Engineer: The target is a bacterial 3-methylmercaptopropionyl-CoA ligase: MGYFDEDGFLYLCDRAKDMIISGGVNIYPAEIEGELAKMPGVADCAVFGIPDEEYGEAVCAVVQPMPGIELSEAEVKAFLRGQVAGYKVPKRVDLAAELPREDSGKIFKRKLREPFWAGMERRI

The starting nanobody, numbered sequentially along its chain, is: QVQLQESGGGLVQAGGSLRLSCAVSGIIFSIALLYWYRQAPGKQRELVAIIFSSGYIYYADSAKGRFTISRDNTKNTVYLQMDNLKPEDTAVYYCNAATEYGNYWGQGTQVTVSS

The predicted pose of the binder on its target:
């Protein structure tokens, strides 16, 4: 489900600036984050675009496992393979014991995303 | 070609036990996520259990304490031991295997629990 923002962009629980454009196809992080929130063993996650030579952007997920649970990149990709179309499965999955957060408690996605885009800022 | 073949279903009295098996070929079994789902007549397919390639196991609430999922990587087989069966467990049970390269379903095996 989604809504239009003030600029007329459709969100599936995402803002336009959070949208990933991979090979000319729009991918909304909230769809993938929603499926990862349902994945057993996942405490939290963040999905965002990273630079990709072939497609402009690729999907990256950073996944925080629940305490004491060990997950792999391959397992996360395999889970998503059954939940979303293949092109939405992240090209890269990083596992992290904790995710950076703003004072509000929201995940500070820019801190995760920004190192991938160093020197490439202000691409659309 | 990838094949998933369920077996071990049948008719059983309430309170009884069944062990389902699913033999998998055509994928690298040791890295696969393995699922059991079930679908009762007129209902949506529901998750029963997952066993991860790492060995982590998840059970749906309806299965906890009664069902046990396990895998044997030497036989490329995933199992579902079902104990203390209830009429509400009557369904077609499906094996599902996922890797980062694909998602594959068996044809299902009928489990019928009579009162």
């Amino acid at each position: 489900m989604g809504y239009f923002d003030e600029d007329g962009f459709l969100y599936l629980c995402d803002r336009a600036k959070d949208m990933i454009i991979s090979g000319g196809v729009n991918i909304y992080p909230a769809e993938i984050e929603g499926e990862l929130a349902k994945m057993p063993g996942v405490a939290d996650c963040a999905v965002f675009g990273i630079p990709d030579e072939e497609y402009g952007e690729a999907v990256c997920a950073v996944v925080q496992p629940m305490p004491g649970i060990e997950l792999s990149e391959a397992e996360v990709k395999a889970f998503l393979r059954g939940q979303v179309a293949g092109y939405k499965v992240p090209k890269r999955v990083d596992l992290a014991a904790e995710l950076p957060r703003e004072d509000s408690g929201k995940i500070f996605k820019r801190k995760l995303r920004e190192p991938f885009w160093a020197g490439m800022e202000r691409r659309i | 070609q990838v094949q998933l073949q369920e077996s071990g279903g049948g008719l059983v009295q309430a309170g009884g036990s069944l062990r389902l098996s699913c033999a998998v070929s055509g994928i690298i079994f040791s890295i696969a996520l393995l699922y059991w789902y079930r679908q009762a007549p007129g209902k949506q397919r529901e998750l029963v259990a997952i066993i991860f390639s790492s060995g982590y196991i998840y059970y749906a609430d309806s299965a906890k304490g009664r069902f046990t999922i396990s895998r044997d990587n030497t036989k490329n087989t995933v199992y579902l031991q079902m104990d203390n069966l209830k009429p509400e467990d009557t369904a077609v049970y499906y094996c599902n295997a996922a890797t980062e390269y694909g998602n594959y379903w068996g044809q299902g095996t009928q489990v019928t629990v009579s009162s």

How does it sit?

Analyst: All structures and binding effects here are computed, with no experimental measurement. The binder's CDR2 covers the target's loops around P40 and L71 and hydrogen-bonds to helix residue E75. CDR1 and CDR3 lie along that helix.

Engineer: The first step changes the binder's CDR2, S to Y at position 53 and S to D at position 54. Both serines hydrogen-bond to target E75, and S54 also to target E70's backbone. Briefly, the predicted effect on binding?

Analyst: Greatly impaired, with no reliable pose. Tyrosine may crowd the site and aspartate may repel E75, but neither is tested alone.

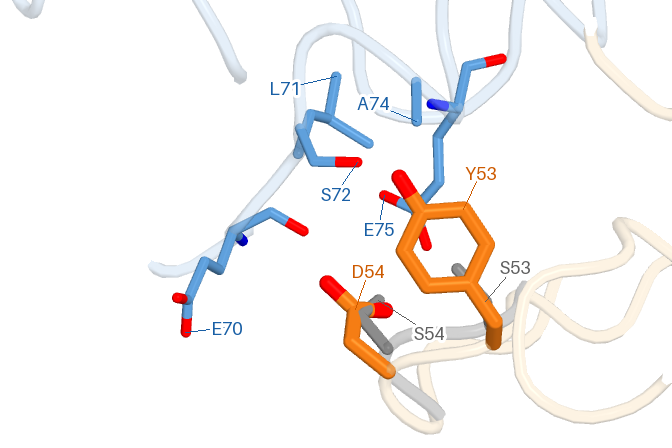
S to Y at position 53 and S to D at position 54, overlaid on the earlier pose near target E70 and E75, with old side chains gray, new ones orange and target residues blue. These views use one predicted model apiece and draw its polar contacts as dashes; only those that persist from model to model count as bonds in the text.

Engineer: Next, S to N at position 53, facing target E75, and E to A at position 100, the CDR3 residue salt-bridged to target K77. True or false: predicted binding improves over the parent sequence.

Analyst: False; it falls sharply, and the placement is uncertain. Losing the charge pair or disturbing the hydrogen bonds could be responsible.

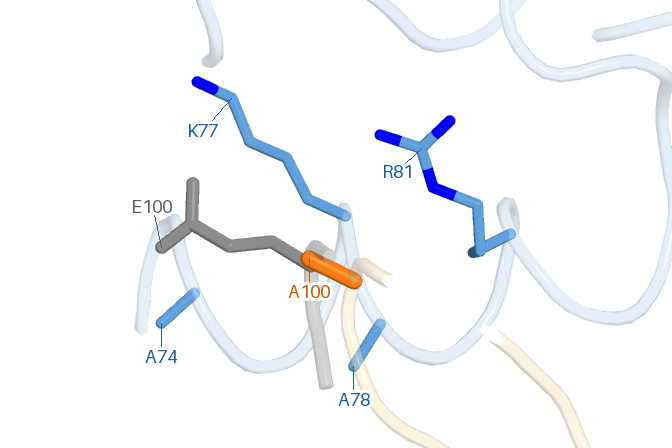
E to A at position 100, near target K77 and R81.

Engineer: Y to F at position 101 alters a CDR3 residue that grazes target R81. Is that a predicted improvement?

Analyst: No, it is about level. Phenylalanine grazes R81 too, so the hydroxyl seems dispensable.

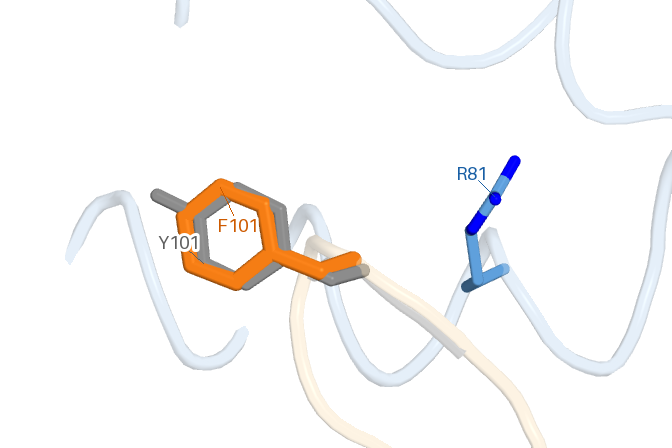
Y to F at position 101, beside target R81.

Engineer: Y to L at position 56? This CDR2 tyrosine rests on target P40, G41 and I69, and hydrogen-bonds to G41's backbone.

Analyst: Predicted binding is far worse, with no dependable pose. Leucine probably cannot replace a broad ring lying across these loops.

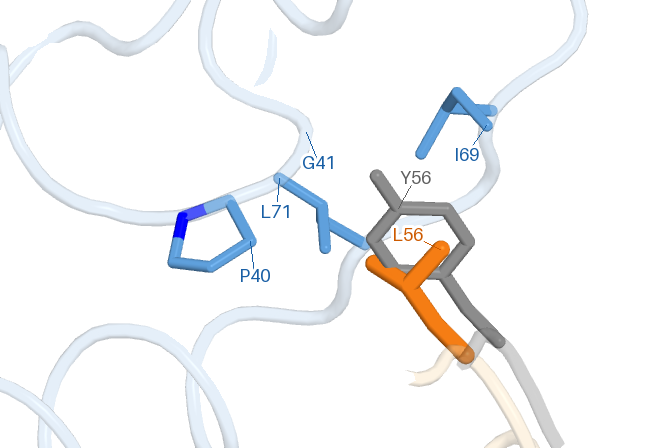
Y to L at position 56, by target P40, G41 and I69.

Engineer: Take A to S at position 98, where CDR3 touches target A78. True or false: the model favors it.

Analyst: True. Serine hydrogen-bonds to A78's backbone, plausibly helping by adding a polar group with little bulk. The swap joins the parent sequence.

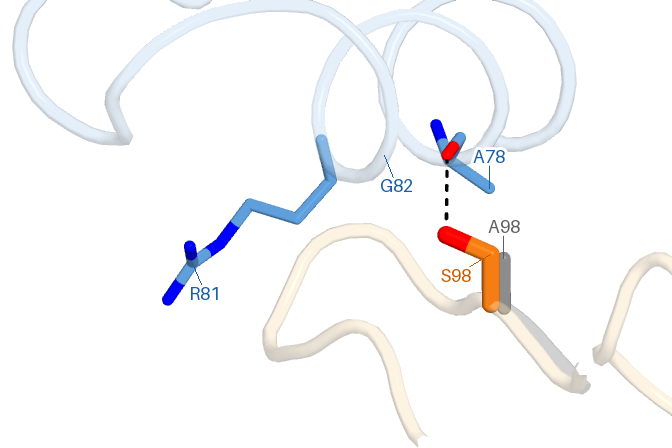
A to S at position 98, near target A78.

Engineer: In CDR1, L to D at position 33 replaces a leucine nestled against target E75, A78 and F79. Does predicted binding improve?

Analyst: No, it regresses badly, and no convincing pose emerges. A carboxylate likely suits neither the hydrophobic patch nor the acidic E75.

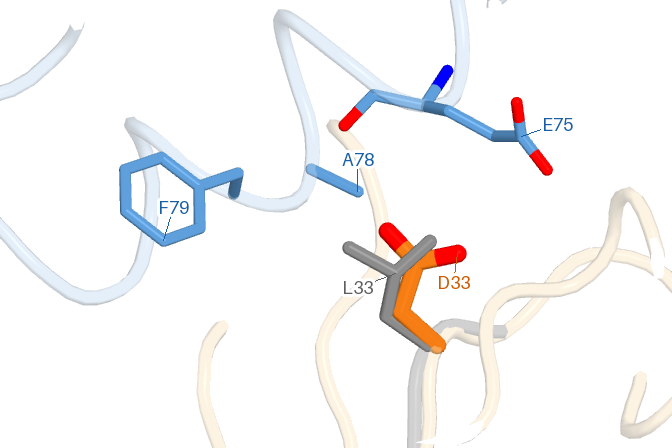
L to D at position 33, overlaid on the earlier pose by target E75, A78 and F79.

Engineer: Now S to R at position 54 and S to K at position 98. These serines hydrogen-bond to target E75 and A78, respectively. Briefly, the prediction?

Analyst: Much weaker binding, without a trustworthy pose. Arginine might seem a natural partner for E75, but either long side chain may overfill a serine's space.

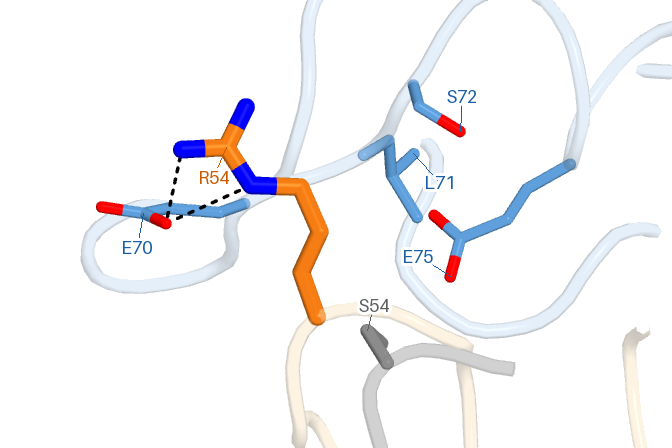
S to R at position 54, near target E70 and E75.

Engineer: L to M at position 34 changes a CDR1 residue with no stable target contact. True or false: predicted binding benefits.

Analyst: False; it is essentially unaffected. Methionine makes no stable contact either, so the parent sequence stays.

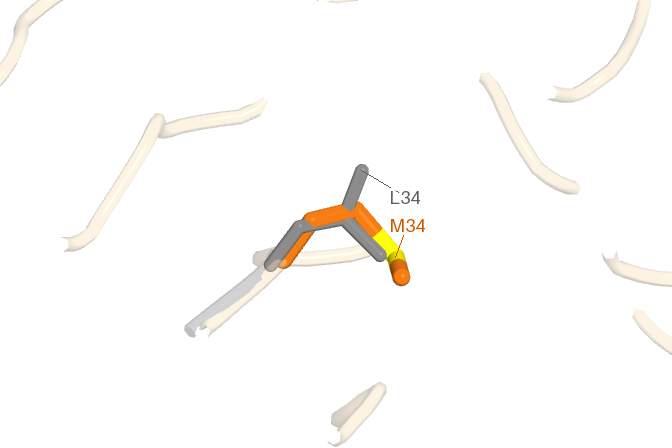
L to M at position 34, with no target residue close enough to draw.

Engineer: Its neighbor only brushes target A78 and F79. Is Y to F at position 35 a predicted improvement?

Analyst: Neither better nor worse, so it is not kept. The ring settles against F79 and binder N103 meets target R81, but binder E100 loses a backbone hydrogen bond to R81. These shifts may cancel.

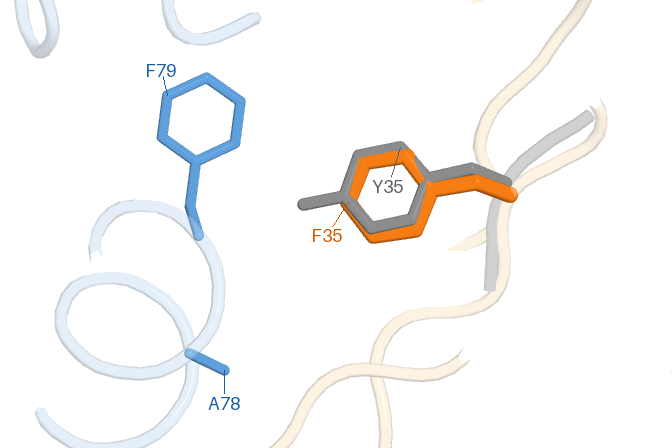
Y to F at position 35, beside target A78 and F79.

Engineer: This step pairs F to S at position 29, a CDR1 site without lasting target contact, with N to T at position 103, where CDR3 touches target G82. What happens to predicted binding?

Analyst: It improves, and both swaps carry forward. Binder S29 still makes no steady contact, while T103 leans on target R81. Binder A32 gains target A74 and E75, and binder E100 gains A74. However, binder S98 and Y101 lose their hydrogen bonds to target A78 and R81. The loops may settle better on the helix, though neither swap can be credited alone.

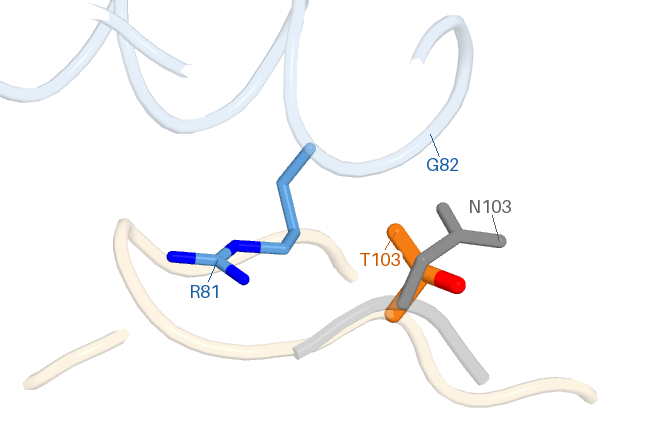
N to T at position 103, near target R81 and G82.

Engineer: Consider L to W at position 33, against target E75, A78 and F79. True or false: predicted binding strengthens.

Analyst: False; it weakens greatly, with no credible pose. Tryptophan is hydrophobic but probably too large, suggesting that fit matters as well as chemistry.

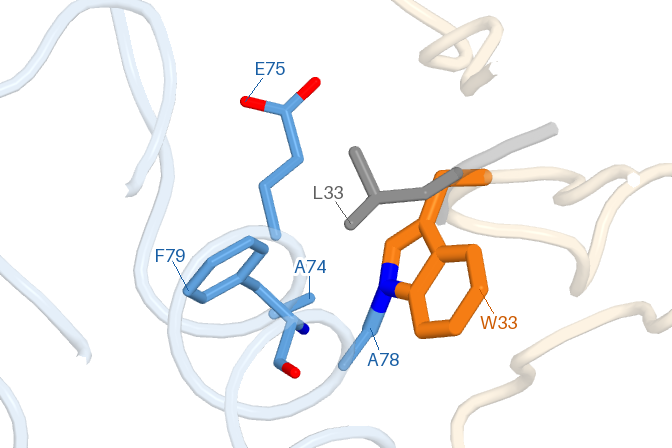
L to W at position 33, by target E75, A78 and F79.

Engineer: Next come F to R at position 52 and E to W at position 100. The CDR2 phenylalanine contacts target M39, P40, L71 and E75. The glutamate touches target A74, pairs with K77 and bonds through its backbone to R81. A predicted improvement?

Analyst: No, a large regression, with the pose unresolved. Putting charge into a mostly hydrophobic site and removing a salt bridge could each hurt.

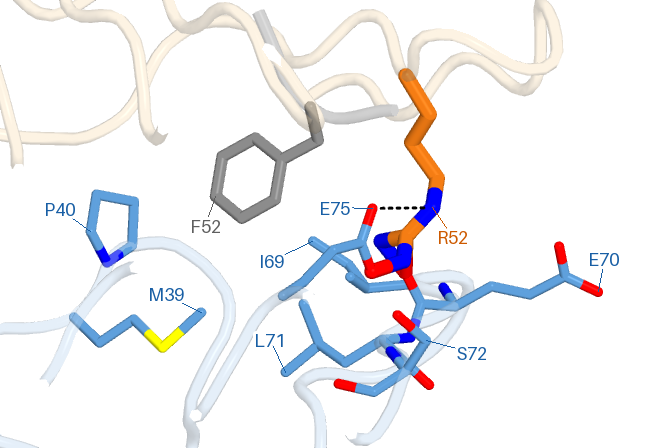
F to R at position 52, among target M39, P40, L71 and E75.

Engineer: I to W at position 50 and Y to L at position 58 change two CDR2 residues resting on target P40. Briefly, the expected effect?

Analyst: Binding is heavily impaired, and no pose is dependable. Enlarging one side chain while shrinking the other may spoil the fit around the proline.

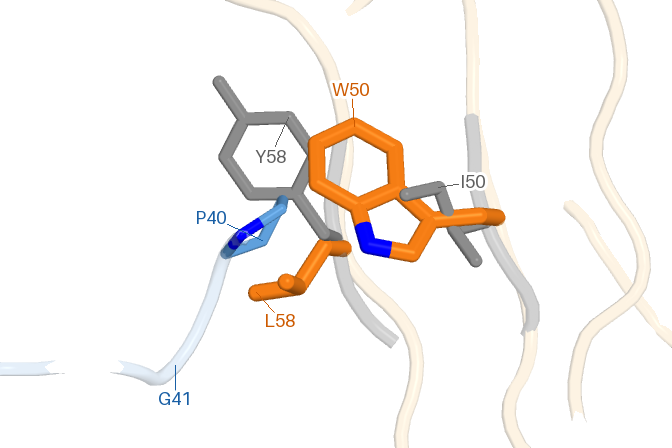
I to W at position 50 and Y to L at position 58, overlaid on the earlier pose near target P40 and G41.

Engineer: G to D at position 102 replaces a CDR3 glycine skimming target R81. True or false: this favors predicted binding.

Analyst: True, and it enters the parent sequence. Binder Y101 regains its backbone hydrogen bond to R81, while binder T103 loses contact there. The aspartate itself still only skims R81, so it may act through loop shape or longer-range attraction.

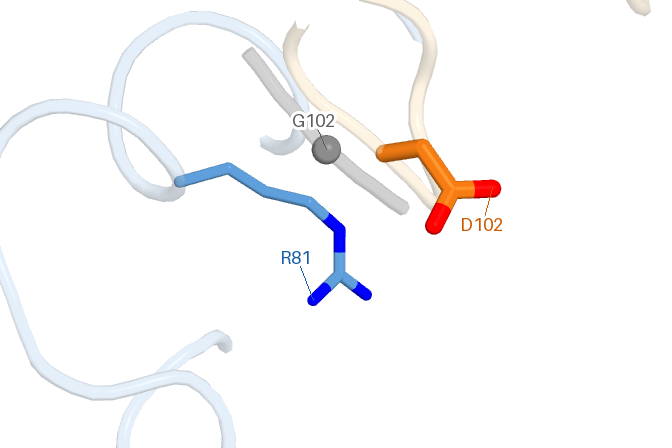
G to D at position 102, near target R81.

Engineer: What about F to M at position 52 with Y to W at position 56? The first ring contacts target M39, P40, L71 and E75, the second P40, G41 and I69. Does the prediction improve?

Analyst: No, it is far worse. Tryptophan keeps tyrosine's partners, but methionine loses M39 and P40, and binder S54 loses its bond to target E70's backbone. Thinner packing is a plausible cause, though tryptophan may contribute.

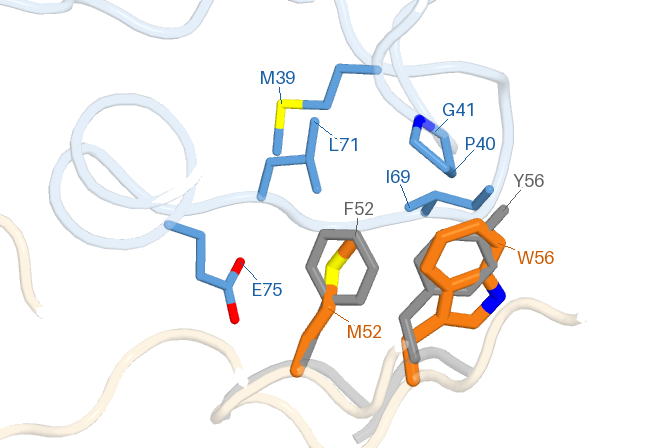
F to M at position 52 and Y to W at position 56, around target M39, P40, I69 and L71.

Engineer: Then Y to T at position 56, again over target P40, G41 and I69. Briefly, predicted binding?

Analyst: Severely impaired, with no reliable placement. Threonine offers a hydroxyl but, like leucine, probably lacks the ring's reach and flat surface.

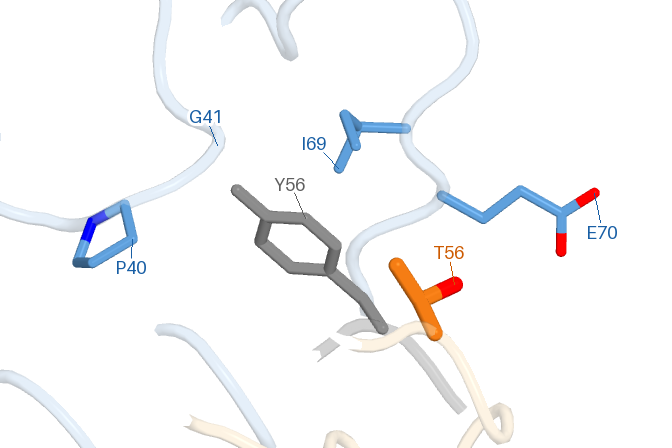
Y to T at position 56, by target P40, G41 and I69.

Engineer: S to A at position 53 changes a residue bonded to target E75 through both side chain and backbone. True or false: predicted binding gains.

Analyst: False; it barely changes, and serine stays. Alanine keeps the backbone bond, so the hydroxyl appears optional. Small size may matter more, although tyrosine and asparagine appear here only in paired swaps.

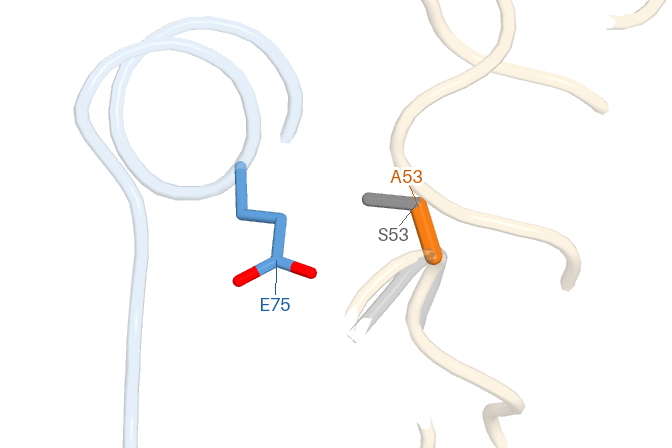
S to A at position 53, beside target E75.

Engineer: Now L to E at position 33, on target E75, A78 and F79, plus T to I at position 99, a CDR3 residue grazing target A78 and R81. Is that a predicted improvement?

Analyst: No, a steep decline without a convincing pose. The earlier aspartate result points toward the acid at 33, but isoleucine is not cleared.

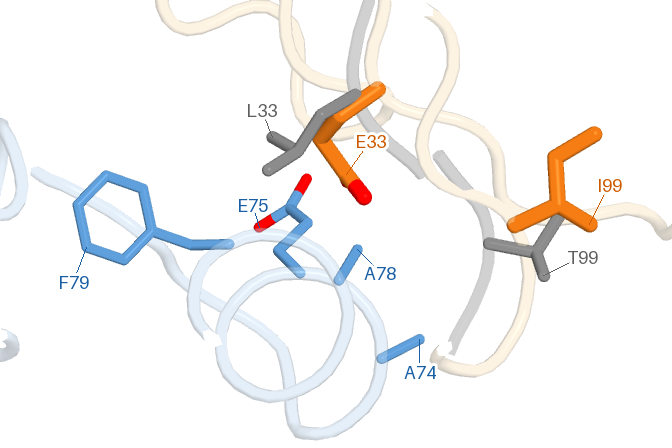
L to E at position 33 and T to I at position 99, overlaid on the earlier pose near target E75, A78 and F79.

Engineer: And T to W at position 99 alone, where threonine lightly touches target A78 and R81? What is predicted?

Analyst: Much poorer binding. Tryptophan touches them just as lightly, while binder S98 loses its packing on A78 and binder Y101 its backbone bond to R81. The bulk may distort CDR3.

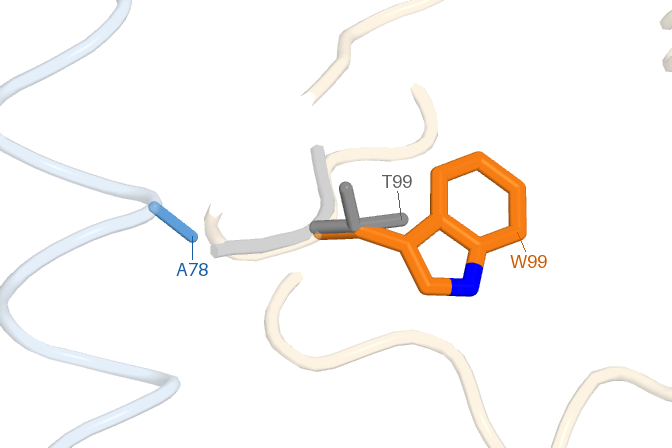
T to W at position 99, near target A78.

Engineer: Which design comes out best?

Analyst: The one with F to S at position 29, A to S at position 98, G to D at position 102 and N to T at position 103. It has a confidently modelled interface and far better predicted binding than the start: QVQLQESGGGLVQAGGSLRLSCAVSGIISSIALLYWYRQAPGKQRELVAIIFSSGYIYYADSAKGRFTISRDNTKNTVYLQMDNLKPEDTAVYYCNASTEYDTYWGQGTQVTVSS

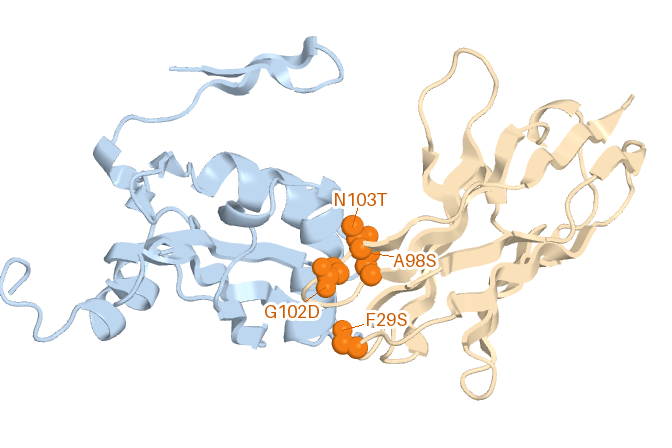
The final complex, with the target pale blue, the binder pale orange and side chains that differ from the start as orange spheres.

Engineer: So what does this target want from a binder?

Analyst: The predictions favor a medium-sized hydrophobic residue, leucine, at binder position 33 against target A78 and F79. They favor aromatic F52 and Y56 over the target's loops, with I50 and Y58 around target P40. Facing target E75, they favor serine at 54 and serine or alanine at 53. The support for 50, 52, 54 and 58 comes from contacts and paired swaps only.

The predicted gains come from the edges: serine at 98, aspartate at 102, and serine at 29 together with threonine at 103. Binder E100 ends up against target A74 and K77 without its original salt bridge, and both it and Y101 hold target R81 through their backbones. The predictions disfavor acids or tryptophan at 33, smaller nonaromatic residues at 56, and tryptophan at 99.